# Designing a minibinder against an antibiotic biosynthesis monooxygenase

A protein surface rich in alanine poses a chemical problem: small side chains offer little to grip, and the polar groups among them are costly to strip of water. Such a surface, largely helical, is the site considered here on an antibiotic biosynthesis monooxygenase from *Epibacterium ulvae*.

Target sequence: MTSAPDIRIFLTGYIDIPETLYATVMAALPTHVALTRAERGCLTFEVSEDNAVSGRLRVFEIFKDQTAFDAHQLRTQQSQWYQITREIPRHFQTAVGHPPETR

Starting design, a helical minibinder of 88 residues: QNKKSRKRIKKMFKKFGAFVEFVEDILNSADFEKFKSLEDLIDYKLEKTEEEIEEIKDEDPEAYKVFMQSLDELKELFEKKLEERKKQ

Here is the predicted structure of the unmutated complex.
Amino acid sequence: MTSAPDIRIFLTGYIDIPETLYATVMAALPTHVALTRAERGCLTFEVSEDNAVSGRLRVFEIFKDQTAFDAHQLRTQQSQWYQITREIPRHFQTAVGHPPETR
Amino acid sequence: QNKKSRKRIKKMFKKFGAFVEFVEDILNSADFEKFKSLEDLIDYKLEKTEEEIEEIKDEDPEAYKVFMQSLDELKELFEKKLEERKKQ
């Protein structure tokens, strides 16, 4: 008996927060996490400060499928979080059915 | 000075992070019915931090503005979840 393919969308990566934006980013972060975790297809959404690199936030995300991931991206693009962080480069990788390999 | 102010602001927003985690725990638990609004949770868990929050308004008005908007968004989420629970 074969199992159905795993269609979950995995995202890992980081952003480096400029010092001038740190307070505003940290003010917005907890609610952004809560709103994302409340999305119907969000299975995991974790953001934490990197222990080794000052100002770096590491992210790990799992969405049930591509539709859920696309809906999350759309909501994010319309959010306070995006307005605050839109100029911060994203160092993200995605994969289907498994976490991306670390670089 | 800036370094002392940044440390205090960082500490306050870590408290906000812990508060949001507490809200999420309440929303997923049987304790949900003990609280009728987000304001109840603020009074219960965040009350002693309010003076610190008001001090940020003068020191970093942009961070204060973002924080207040974040609270409004959290309030909307809480109210939506309350409505969803009442329909069960």

All structures and effects of sequence changes are inferred from computational prediction, and none is measured. Each candidate is made from the incumbent, the best design so far, and compared with it. Changes are always in the binder, which meets the target through its helices 1 and 4.

## 1. Lys10Tyr and Val20Ile

Lys10Tyr with Val20Ile is predicted to improve binding. In helix 1, Lys10 lies against the target's Tyr22, whereas the tyrosine reaches its Glu49. The larger Ile20 keeps the contact with target Pro30, and binder Phe13 trades Ala27 for the target's Leu29 and Pro30. Better nonpolar coverage may explain the gain, though neither change can be credited alone. Both are carried forward.

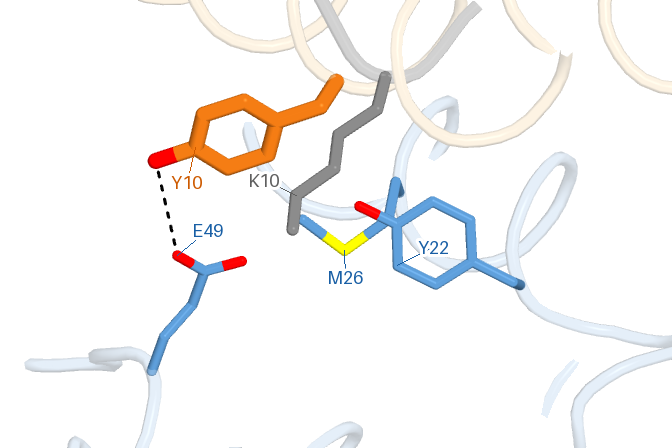
Lys10Tyr beside target Tyr22, Met26 and Glu49, with the old side chain gray, the new one orange and target residues blue. Each close-up shows one of several predicted models, with close polar atoms joined by dashes; some don't hold up in repeat predictions, and the text doesn't count them.

## 2. Ile20Leu and Glu62Asp

The candidate carrying Ile20Leu and Glu62Asp underperforms in silico. Leu20 still meets target Pro30, and position 62, in helix 4, only grazes target Thr24 with either acid. Binder Phe13 slips from the target's Leu29 back to Ala27, so leucine's different branching may alter how helix 1 sits.

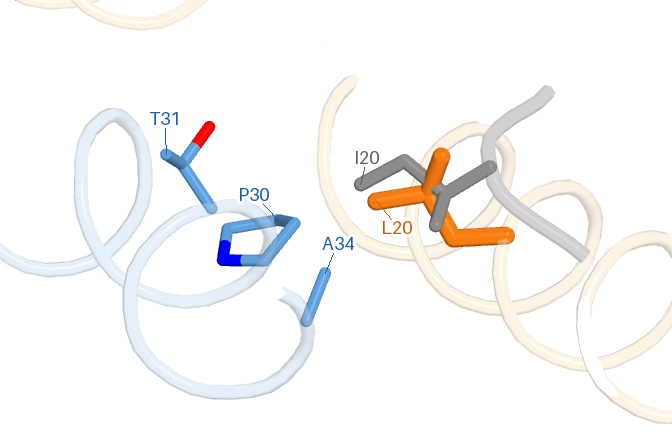
Ile20Leu with target Pro30, Thr31 and Ala34.

## 3. Glu62Asp and Val66Gln

Pairing Glu62Asp with Val66Gln is computed to be highly unfavorable. Val66, in helix 4, nestles among the target's Thr24, Ala27, Ala28 and Ile84. Glutamine keeps these neighbors but brings a polar amide into mostly nonpolar surroundings, a plausible cost. Asp62 remains peripheral, and binder Ser70 loses its hydrogen bond to target Gln80.

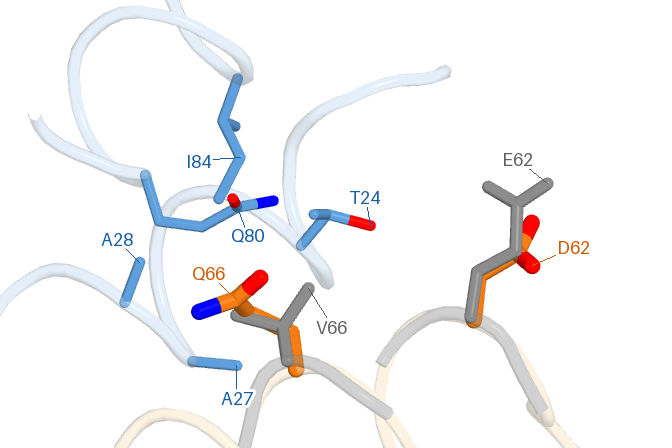
Val66Gln and Glu62Asp with target Thr24, Ala27, Ala28, Gln80 and Ile84.

## 4. Val66Leu and Ser70Glu

For Val66Leu with Ser70Glu, the predicted effect is strongly negative. Leu66 touches the target's Ala23 and Thr24, leaving Ala27, Ala28 and Ile84. Glu70 lies over Ala27 and Ala28 and hydrogen-bonds to target Thr31, giving up serine's bond to Gln80. The pose shifts, suggesting that these larger side chains do not fit where helix 4 approaches closely.

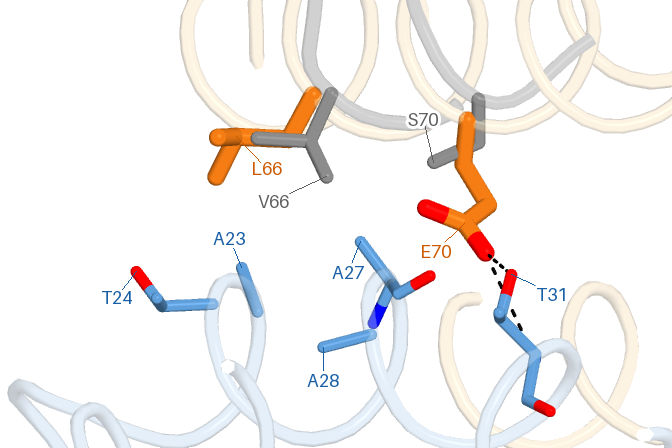
Val66Leu and Ser70Glu with target Ala23, Thr24, Ala27, Ala28 and Thr31, the old binder laid onto the new pose.

## 5. Glu62Gln and Leu74Glu

Glu62Gln and Leu74Glu are together predicted to impair binding severely. Gln62 stays at the margin near target Thr24. In helix 4, Glu74 keeps leucine's contact with target Thr31 and adds a hydrogen bond, which may not repay the partial burial of a charge. Helix 1 also loses contacts with the target's Ala23, Leu29 and Pro30.

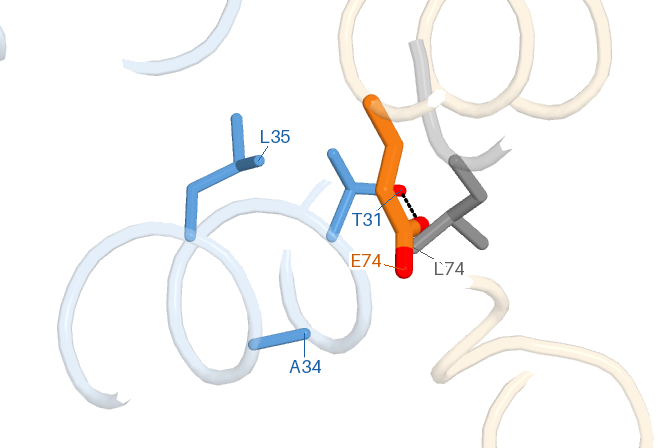
Leu74Glu with target Thr31, Ala34 and Leu35.

## 6. Phe16Ser and Ser70Thr

With Phe16Ser and Ser70Thr, the design underperforms badly in silico. The ring of Phe16, in helix 1, covers target Pro30, which serine scarcely reaches. Thr70 contacts the target's Ala28 and hydrogen-bonds to Thr31 in place of Gln80. Lost aromatic surface is a likely cost, although threonine's extra methyl group may contribute.

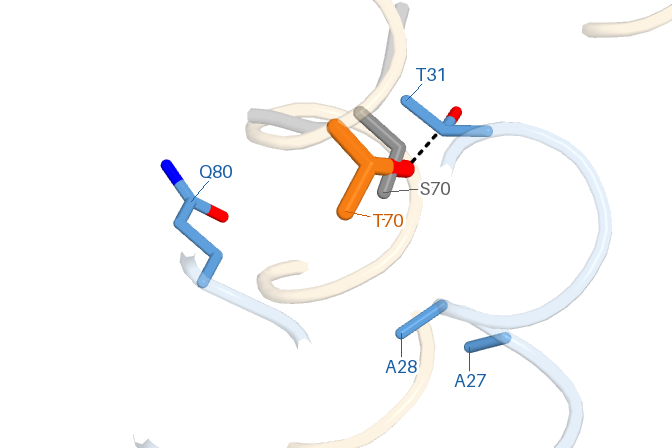
Ser70Thr with target Ala27, Ala28, Thr31 and Gln80.

## 7. Glu62Ala and Ala63Gly

Glu62Ala plus Ala63Gly has a large negative predicted effect. Position 62 hardly touches target Thr24 before or after. Gly63 lacks the methyl group that rests on target Ala23, and only brushes Ala27. Glycine also tends to destabilize helices, so the start of helix 4 may be loosened.

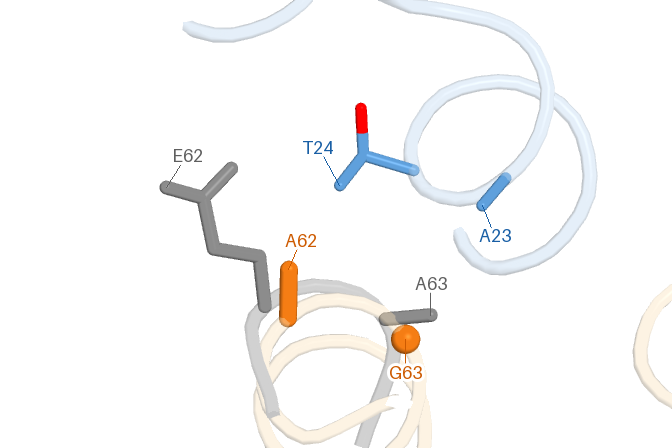
Ala63Gly and Glu62Ala with target Ala23 and Thr24.

## 8. Tyr10Phe and Ile20Leu

The combination of Tyr10Phe and Ile20Leu is computed to be very unfavorable. Phe10 keeps target Glu49 and adds Tyr22 and Met26, while Leu20 stays on Pro30, so the contacts do not explain the decline. Tyrosine's hydroxyl may suit this partly polar edge, but Leu20 also appears in candidate 2 and could share the responsibility.

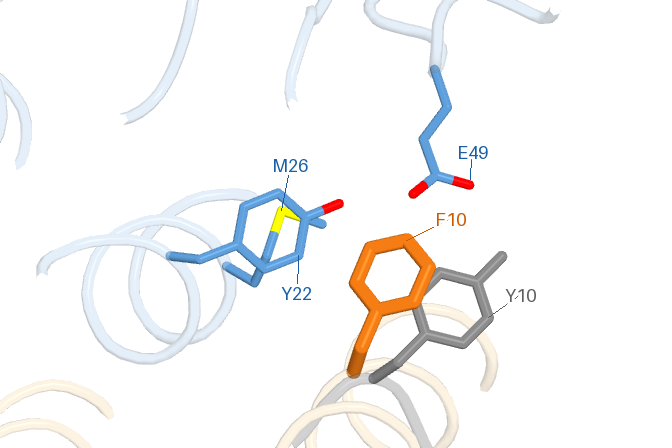
Tyr10Phe with target Tyr22, Met26 and Glu49.

## 9. Glu73Asp and Leu74Tyr

Glu73Asp with Leu74Tyr leaves predicted binding essentially unchanged. The shorter Asp73 withdraws from target Leu35 and just grazes Thr31, while Tyr74 moves from Thr31 to Ala34. Binder Glu21 gains a salt bridge to target Arg37, but Phe13 loses the target's Leu29 and Pro30. Gains and losses may cancel, and the incumbent stays.

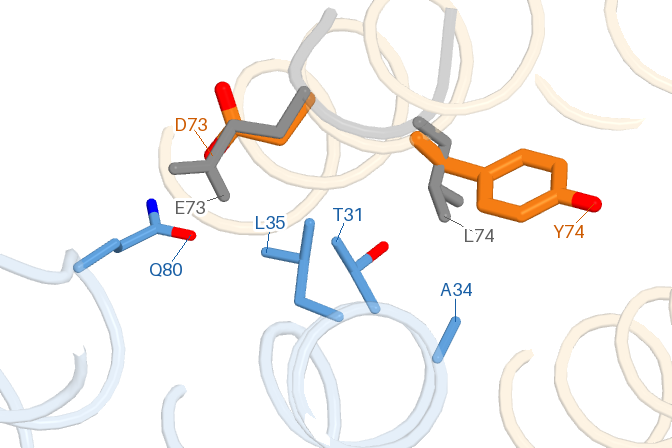
Leu74Tyr and Glu73Asp with target Thr31, Ala34, Leu35 and Gln80.

## 10. Phe67Arg and Gln69Arg

Introducing Phe67Arg and Gln69Arg is predicted to impair binding greatly. In the incumbent's helix 4, Phe67 rests on target Ala27 and Gln69 hydrogen-bonds to target Gln80. The candidate cannot be placed reliably, so its contacts are unknown. Long, charged side chains plausibly suit this close, uncharged patch poorly.

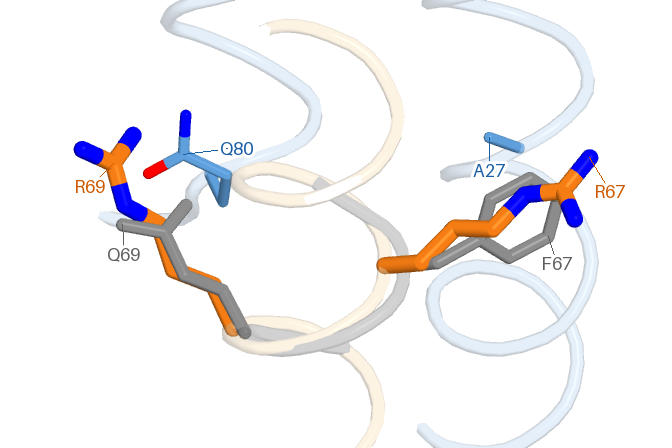
Phe67Arg and Gln69Arg with target Ala27 and Gln80.

## 11. Asn2Ser and Leu77Ile

The predicted effect of Asn2Ser and Leu77Ile is negative. In the amino-terminal loop, serine loses asparagine's hydrogen bond to target Glu19. In helix 4, Leu77 spans the target's Ala34, Leu35 and Ala38, whereas isoleucine, branched nearer the backbone, reaches only Leu35. Either loss could account for the result.

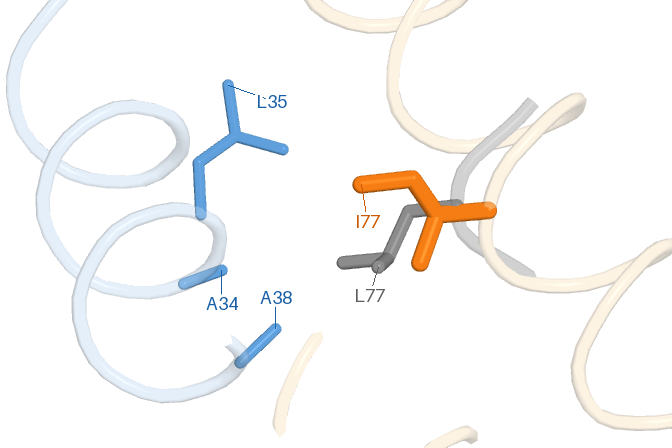
Leu77Ile with target Ala34, Leu35 and Ala38.

## 12. Lys15Ile and Gly17Glu

A design bearing Lys15Ile and Gly17Glu outperforms the incumbent in silico. Position 15 makes no lasting target contact with either residue, and position 17 merely skims target Pro30. The benefit may be indirect, since replacing glycine could stiffen helix 1. Binder Ile9 and Met12 gain target Met26, and Met12 also gains Ala27, while the Phe16–Pro30, Phe67–Ala27 and Ser70–Gln80 contacts (binder first) lapse. This candidate becomes the incumbent.

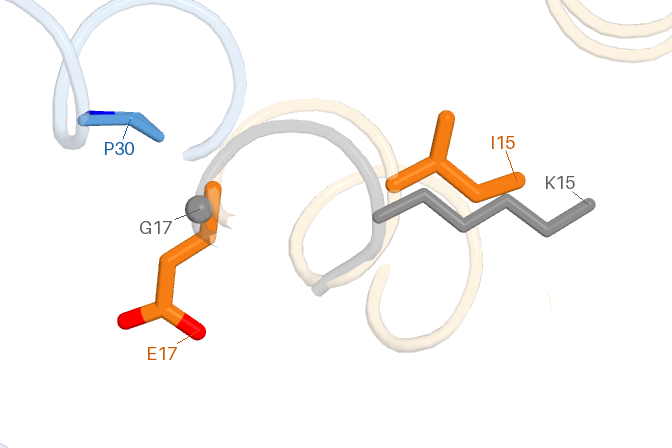
Gly17Glu and Lys15Ile with target Pro30.

## 13. Tyr10Arg and Val66Ala

Tyr10Arg with Val66Ala is computed to be strongly unfavorable. Tyr10 now only brushes target Glu49, whereas arginine forms a salt bridge with it and a hydrogen bond to Tyr22. Ala66 keeps its backbone bond to target Gln80 and its contact with Thr24, but no longer reaches Ala27, Ala28 or Ile84. Binder Met12 also leaves the target's Met26 and Ala27. The polar gains apparently cannot replace the lost packing.

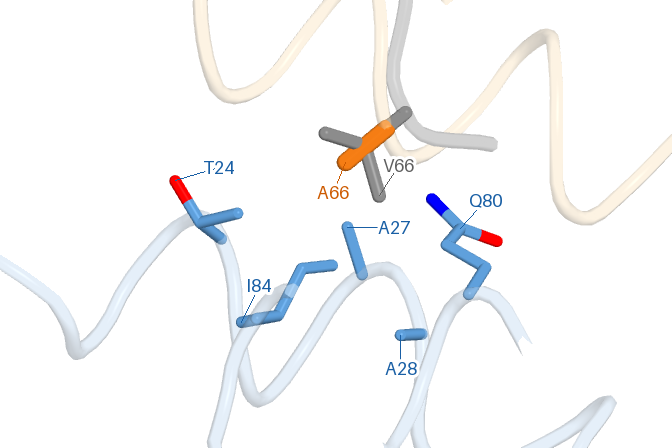
Val66Ala with target Thr24, Ala27, Ala28, Gln80 and Ile84.

## 14. Phe19Met and Asp58Glu

Phe19Met and Asp58Glu are jointly predicted to impair binding. Neither position, in helices 1 and 3 respectively, holds a stable contact with the target before or after, and binder Ser70 and Glu73 actually gain contacts with target Gln80. The interface offers no explanation, though the binder's own fold may be affected.

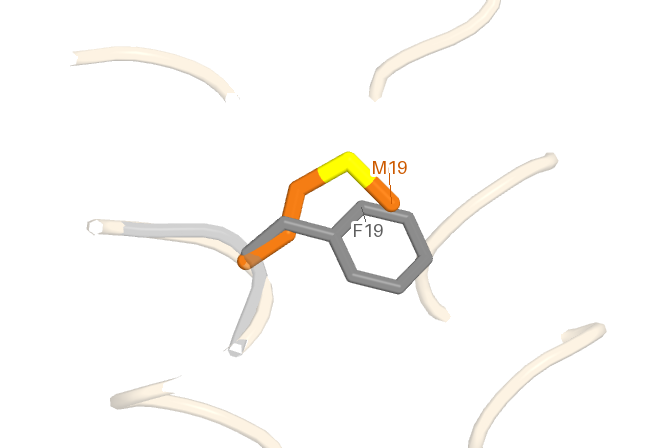
Phe19Met, with no target residue near enough to be drawn.

## 15. Phe16Asp and Ser70Thr

Combining Phe16Asp with Ser70Thr gives a sharply negative predicted effect. The incumbent sets Phe16 against target Ala27 and hydrogen-bonds Ser70 to target Thr31, but no dependable arrangement emerges for the candidate. A carboxylate is a poor substitute for a ring on a nonpolar surface. As in candidate 6, however, Thr70 accompanies the loss of Phe16, so their effects cannot be separated.

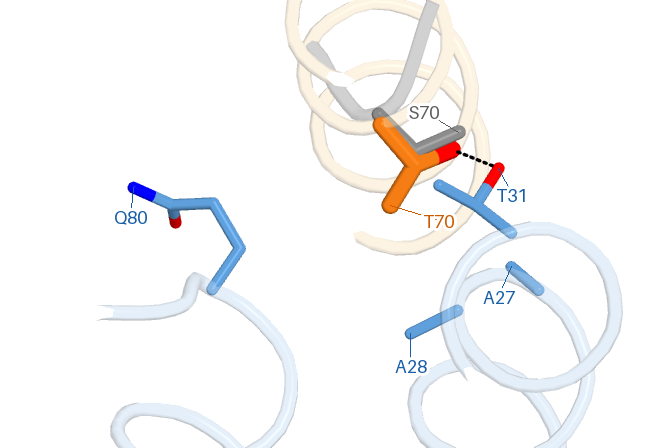
Ser70Thr with target Ala27, Ala28, Thr31 and Gln80.

## 16. Tyr10Arg and Glu50Lys

The Tyr10Arg and Glu50Lys candidate underperforms by a wide margin in silico. Arg10 again bonds to the target's Tyr22 and Glu49, and position 50, in helix 3, stays clear of the target. As in candidate 13, binder Met12 loses the target's Met26 and Ala27, and Phe16 moves from Ala27 to Pro30. The recurrence suggests that arginine shifts helix 1, although the charge reversal at 50 may also matter.

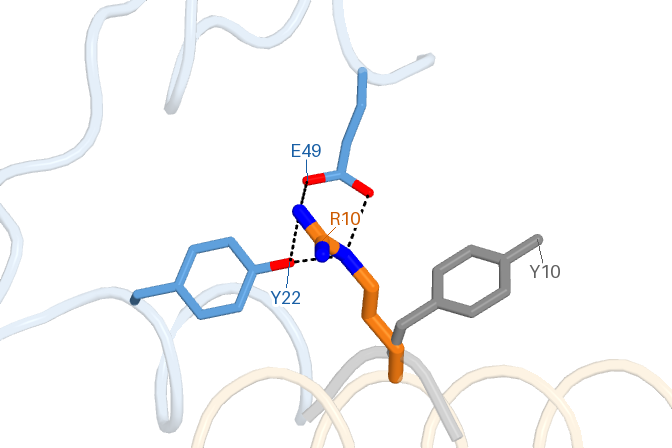
Tyr10Arg with target Tyr22 and Glu49.

## 17. Phe13Ala and Asp72Lys

Phe13Ala with Asp72Lys is predicted to impair binding substantially. Phe13 fits against the target's Met26, Leu29 and Pro30, whereas alanine makes only glancing contact with Met26 and Pro30. Binder Arg6, Ile9 and Met12 also lose contacts. Position 72, in helix 4, does not engage the target in either form, making the missing ring the likelier cause.

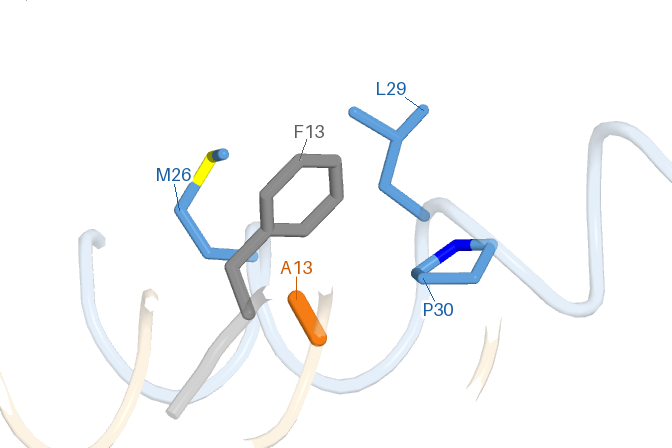
Phe13Ala with target Met26, Leu29 and Pro30.

## What the target asks of a binder

The best design is candidate 12, carrying Lys10Tyr, Lys15Ile, Gly17Glu and Val20Ile. It far outperforms the start in silico, and its interface is predicted with confidence.

Final design: QNKKSRKRIYKMFKIFEAFIEFVEDILNSADFEKFKSLEDLIDYKLEKTEEEIEEIKDEDPEAYKVFMQSLDELKELFEKKLEERKKQ

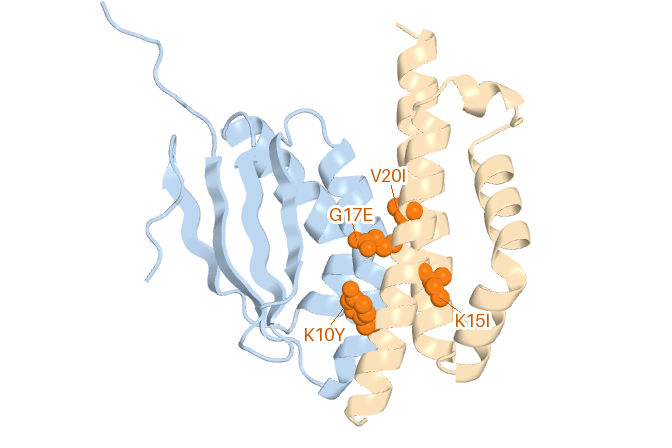
The final complex, with the target pale blue, the binder pale orange and side chains that differ from the start as orange spheres.

Because changes come in pairs, preferences at single positions remain inferences. On helix 1, the predictions favor a broad nonpolar face: Phe13 against the target's Met26, Leu29 and Pro30, Ile9 and Met12 on Met26, Phe16 on Ala27, and Ile20 on Pro30. At the edge, binder Arg6 pairs with target Glu19, and the favored designs have tyrosine at 10.

On helix 4, the predictions favor closely matched sizes. Valine at 66 suits the target's Thr24, Ala27, Ala28 and Ile84, since candidates with smaller, larger or polar residues there all fare much worse. The small Ser70 hydrogen-bonds to target Thr31, and Gln69 to target Gln80. Binder Leu74, Leu77 and Phe78 extend nonpolar cover over the target's Thr31, Leu35 and Ala38.

The predictions argue against removing the rings at 13 and 16, placing glycine in the contacting helices, introducing charge at 16, 67, 70 or 74, and trading nonpolar fit for an extra hydrogen bond or salt bridge.